Designing a minibinder against a DUF3000 protein

The target, a DUF3000 domain-containing protein from Actinomycetota: MGPTSVPPDPFRRAVEGLRSVHPRAEILLEEITAPKRLAPYAFALGATVLRHDDEVATGRLVLLHDPAGHEAWEGTLRLVTYVTADVEPEIAADQMLPEVSWSWLIDALSAAGAGHRAAGGTVTQTLSTRFGGLAGEPAAADVELRASWTPLDPDELGAHLEAWCVLLASTAGLPPPGVALLPTSA

The starting binder, a helical protein of 94 residues: SNVPKIKKMSDEDIEELLERVREFIEEFYGKEISPEDIDKIVDLIRDLLRKLKAGEDKHEAAREALREAKEAFSPDQLKVFFALFLLLRNLVFN

Structure prediction before any mutation:
Amino acid sequence: MGPTSVPPDPFRRAVEGLRSVHPRAEILLEEITAPKRLAPYAFALGATVLRHDDEVATGRLVLLHDPAGHEAWEGTLRLVTYVTADVEPEIAADQMLPEVSWSWLIDALSAAGAGHRAAGGTVTQTLSTRFGGLAGEPAAADVELRASWTPLDPDELGAHLEAWCVLLASTAGLPPPGVALLPTSA
Amino acid sequence: SNVPKIKKMSDEDIEELLERVREFIEEFYGKEISPEDIDKIVDLIRDLLRKLKAGEDKHEAAREALREAKEAFSPDQLKVFFALFLLLRNLVFN
């Protein structure tokens, strides 16, 4: 089993790039068990976004590599993500939320210089109305983004993770890095 | 404290926040949105924050602001307004 003990060079360089990123303090990254059946090589990160010790969003980012290539990816590498956050019912019900959420991903990739192709995904809005014995409890509402895209350069995976962290911050309602939108408070 | 955060802000704090909102729009959307349209977006946000500071119900004020934006703005302007609304949701709802 010797050939499979050393990952292919593009995958190894991509993983090194992902491991090099240390995001803002509110975003806690951890390596998690990668899925075994999606590609010959996989690496996975989980994220928890905290605000004043409350979890406000979570995400997973999976790097897949198939040296044989994949027509749907238009390449040999693929990034796959799932991001979710609780939101207010007025926000969850708004028809603009999916388009805005998708633009956060695409704009973050562009701003980070994270070259990519074949991006696609879905945004799901959930609003739960409570009846009977649950009446009077707040409505439950969330947004989920599921997306995948193909990085063009295995040496630029750090930029992709940086972009993904911007997406997490936007979904969680944190201001972009370098922009403080609220006055300092006690 | 159960005092809403917007009630702790002075009028000067609100205007400082709105200047940062303008800078954000210019930085991230300035090629898409004219300075005149940025003013309109900022004005609607100001009206929302002032209503909240005055004690109007946060859910009614939020729905009214979203309705007004949908009536007043082009699709490109509305995307910017909605993104700002999401970024400010903690201030609006807490």

The site on the target includes a nonpolar patch formed by Ile91, Met96, Leu97, Val100 and Trp104, the acidic residues Glu88, Glu90 and Asp94, and a proline-rich loop from Gly173 to Pro183. None of these binders has been made or tested, so every structure and binding effect here is a prediction. Each step makes replacements in the baseline, the best design so far, and is compared with it.

What does K70H do in the binder's fourth helix? It is predicted to boost binding greatly, and it enters the baseline. Lys70 forms a salt bridge with the target's Asp94, whereas histidine hydrogen-bonds to Asp94 and lies against both it and Gln95. A ring that combines polar bonding with packing seems to suit this loop better than a flexible charged chain.

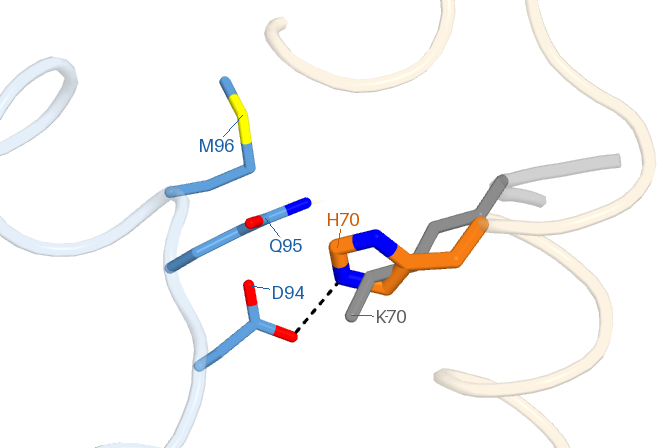
K70H beside target Asp94, Gln95 and Met96, with the old side chain gray, the new one orange and the target's residues blue. Throughout, dashed lines are the polar contacts of just the one model drawn; the discussion ignores those that don't recur across predictions.

How does L86F fare in the fifth helix? The design ranks higher and becomes the baseline. Leucine touches the target's Ile91 and Trp104; phenylalanine keeps both and also reaches Val87, Leu97, Thr171 and Gly173. The larger ring probably fills this mostly nonpolar space more completely.

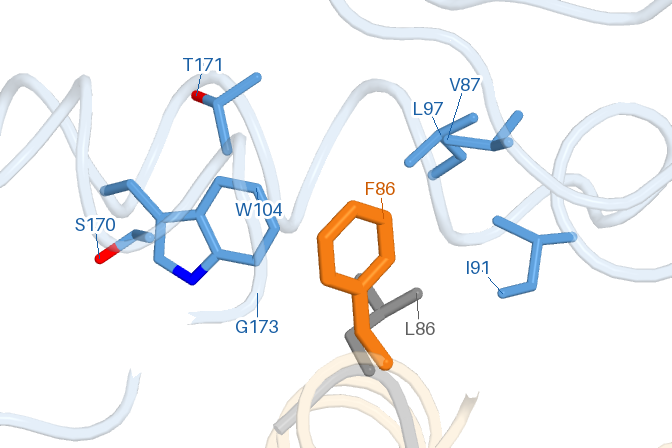
L86F among target Val87, Ile91, Leu97, Trp104, Thr171 and Gly173.

What happens with F82E, one turn away? Predicted affinity is much lower, so the baseline stands. Phe82 rests on the target's Asp94, Met96, Leu97 and Val100. Glutamate gives up that packing and brings its negative charge near Asp94. In this pose, the change likely leaves the nonpolar patch poorly covered and adds repulsion.

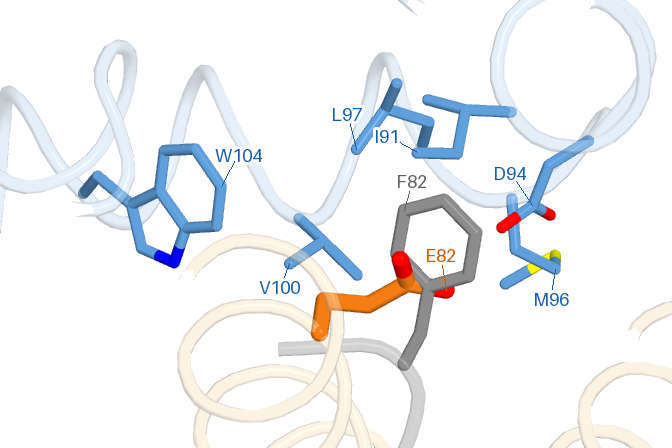
F82E near target Asp94, Met96, Leu97 and Val100.

And if L48M, E71K and F82E come together? The trio comes out far behind in the prediction and is dropped. Neither Leu48 nor Glu71 of the binder has a lasting contact with the target, and the variant cannot be placed reliably enough to read new contacts. Losing Phe82 could account for the result, given the previous step.

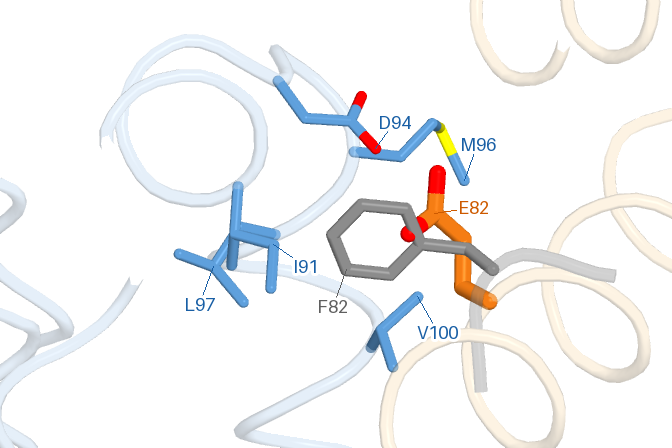
F82E with target Ile91, Asp94, Met96, Leu97 and Val100.

What about K8E, F28L and F86R as a set? This design ranks much lower and is not kept. Binder position 8 stays clear of the target, and Leu28 touches the target's Pro176 as phenylalanine does. Arg86 gains a salt bridge to the target's Glu88 and backbone hydrogen bonds to Asp86 and Thr171, but abandons Ile91, Leu97 and Trp104. That lost nonpolar contact is a plausible cause, though the step does not isolate it.

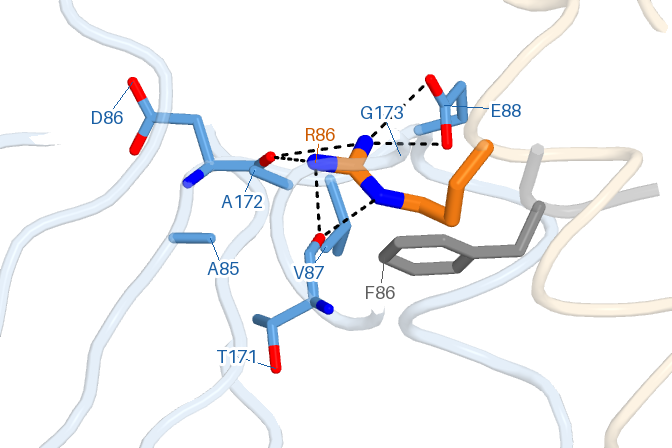
F86R beside target Asp86, Val87, Glu88 and Thr171.

Does K5R matter in the first helix? The ranking is essentially unchanged, and lysine stays. Lys5 makes no persistent contact, while arginine comes near the like charge of the target's Arg51, apparently at little cost.

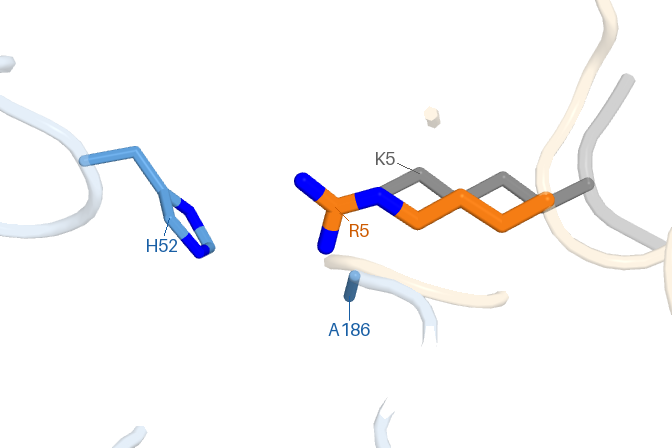
K5R with target His52 and Ala186.

What follows from R89K in the fifth helix? Predicted affinity holds level, and the baseline keeps arginine. Both side chains lie along the target's Glu88 and Ile91 and form a salt bridge with Glu88, so either long, positive residue appears to serve.

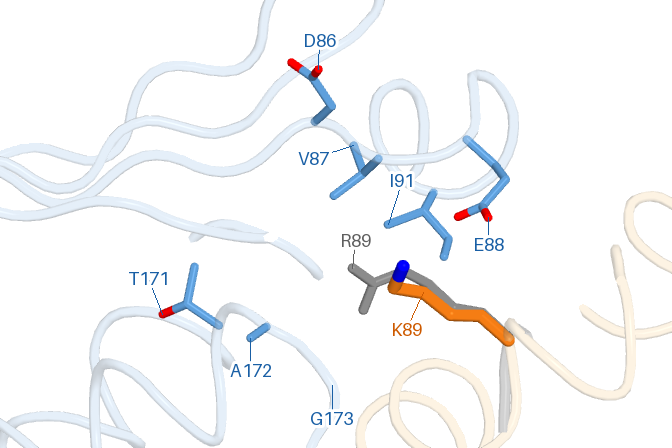
R89K next to target Glu88 and Ile91.

How does the second helix take F24E? The replacement is predicted to diminish binding and is discarded. Phe24 sits on the target's Pro176; glutamate touches Val179 instead, and the binder's Arg20 loses its packing on target Leu181. An aromatic face is probably a better partner than a carboxylate for this nonpolar stretch of loop.

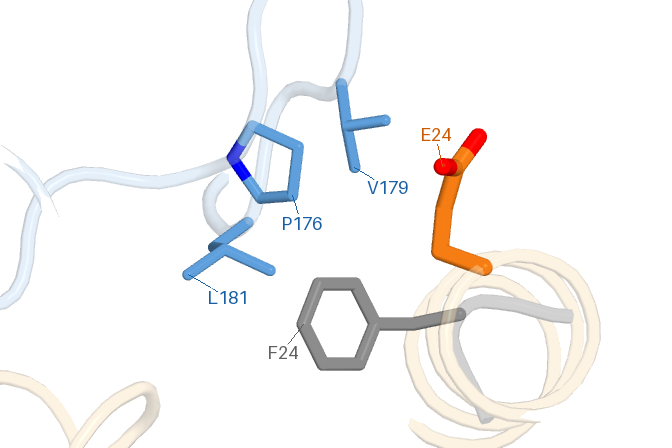
F24E facing target Pro176, Val179 and Leu181.

What does D13L do earlier in that helix? It ranks about the same and is not adopted. Asp13 touches the target's Pro183 and hydrogen-bonds to Ser185, and leucine retains only the Pro183 contact. That hydrogen bond at the edge of the site seems dispensable.

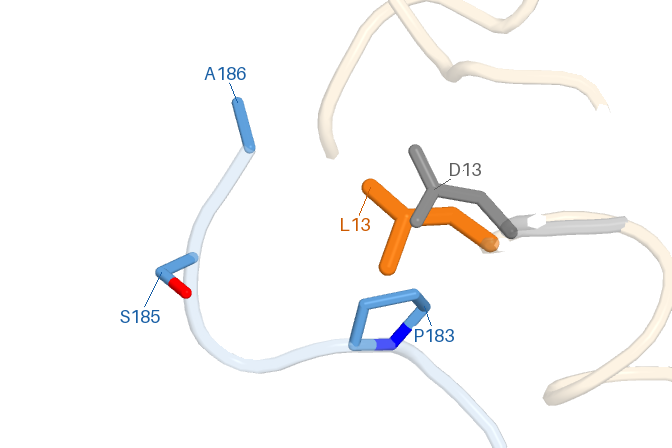
D13L near target Pro183 and Ser185.

What is the effect of R89N? Predicted affinity falls sharply, and Arg89 remains. Asparagine only grazes the target's Arg51 and Glu88, losing the salt bridge and the packing on Ile91. The binder's Phe86 and Leu87 also lose contact with target Gly173. A short, neutral side chain apparently cannot span this gap.

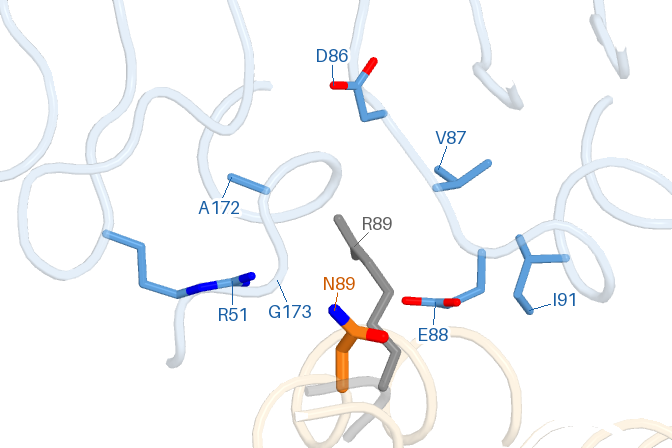
R89N among target Arg51, Glu88, Ile91 and Gly173.

How does L87Q compare? It comes out even in the prediction, leaving the baseline as it is. Leu87 lies against the target's Gly173, Leu174 and Leu181, while glutamine touches Leu182. The contacts do not explain why giving up that packing costs so little.

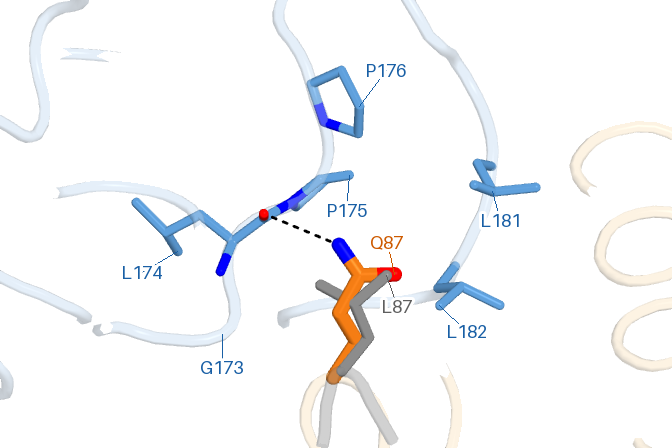
L87Q beside target Gly173, Leu174, Leu181 and Leu182.

What happens when R89E reverses a charge? The design ranks lower and is set aside. Glutamate still packs against the target's Glu88 and Ile91 and hydrogen-bonds to the Glu88 backbone, but like charges replace the salt bridge. The penalty is smaller than with asparagine, which suggests that reach matters here as well as charge.

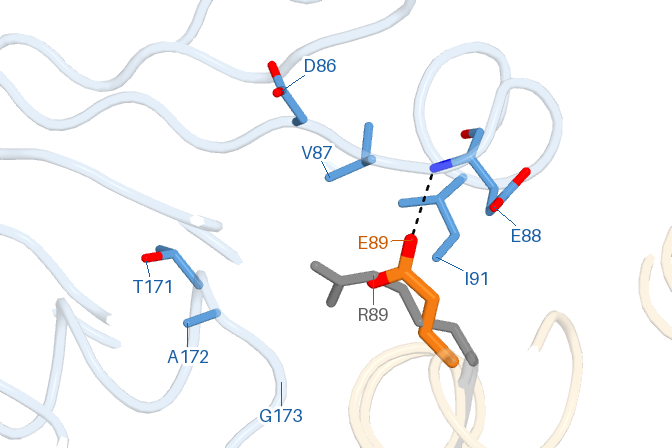
R89E next to target Glu88 and Ile91.

What do L17E, V21A and R89S do together? They are predicted to diminish binding severely, and none is carried forward. The binder shifts its pose. Glu17 loses leucine's contact with target Leu181, Ala21 brushes Pro176 where valine brushes Leu181, and Ser89 scarcely reaches Ile91 and Gly173, with no salt bridge to Glu88. Both the loop and the acidic edge lose partners, so the cost cannot be assigned to one replacement.

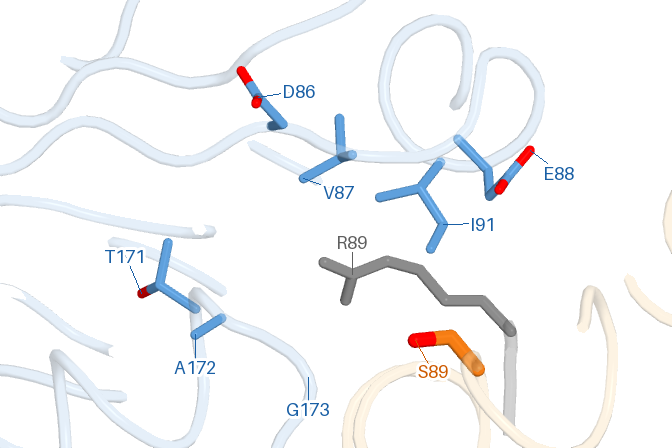
R89S near target Glu88, Ile91 and Gly173.

How do L78V, F81Y and F82E fare as a group? They come out ahead in the prediction, and all three enter the baseline. The binder settles into a different pose. Position 78 moves from the target's Met96 to Glu99 and Val100, and Tyr81 takes up Met96, where Phe81 has no regular contact. Glu82 now packs on Val100 and Trp104, although it lies near the like charge of Asp107.

In the new pose, the binder's Phe85 covers the target residues that Phe82 used to touch, and its Lys79 forms a salt bridge with Asp107. This rearrangement may explain why a glutamate that is so costly alone is accommodated here, but no single replacement can be credited.

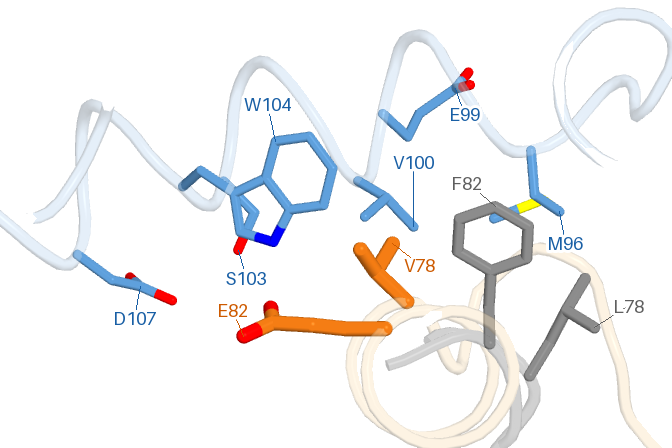
F82E and L78V near target Met96, Glu99, Val100, Trp104 and Asp107, with the old binder laid onto the new pose.

What does N94L do at the binder's C-terminus? Predicted affinity is about the same, and asparagine is retained. Asn94 skims the target's Arg51, and leucine packs against it, but this peripheral contact seems to add little.

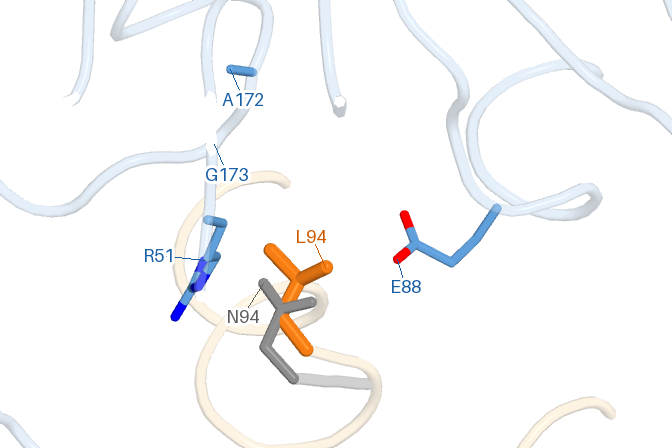
N94L beside target Arg51.

The best design carries K70H, L78V, F81Y, F82E and L86F. It ranks far higher than the start, and its interface is predicted with confidence.

Its sequence: SNVPKIKKMSDEDIEELLERVREFIEEFYGKEISPEDIDKIVDLIRDLLRKLKAGEDKHEAAREALREAHEAFSPDQVKVYEALFFLLRNLVFN

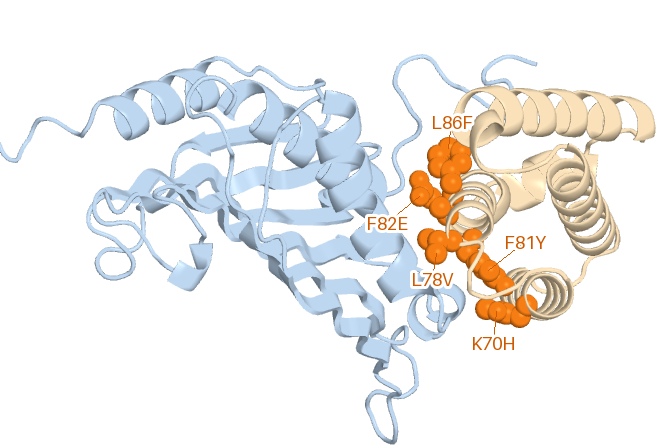
The whole final complex, with the target pale blue, the binder pale orange and the side chains that differ from the start as orange spheres.

The predictions favor aromatic cover for the target's nonpolar patch, supplied by binder Phe82 and Phe86 in the earlier pose and by Phe85 and Tyr81 in the final one, where Phe86 moves onto target Pro175 and Pro176. They also favor histidine at binder position 70 against target Asp94 and Gln95, a long, positive side chain at 89 against Glu88 and Ile91, and phenylalanine at 24 against the proline-rich loop. The binder's His59, Arg63 and Leu66 meet target Glu90 in both the starting and final designs, but no step varies them.

Binder positions 5, 13, 87 and 94 tolerate the replacements tried. The predictions argue against a short or acidic residue at 89, glutamate at 24, and putting charge on the nonpolar patch unless other side chains take over its packing.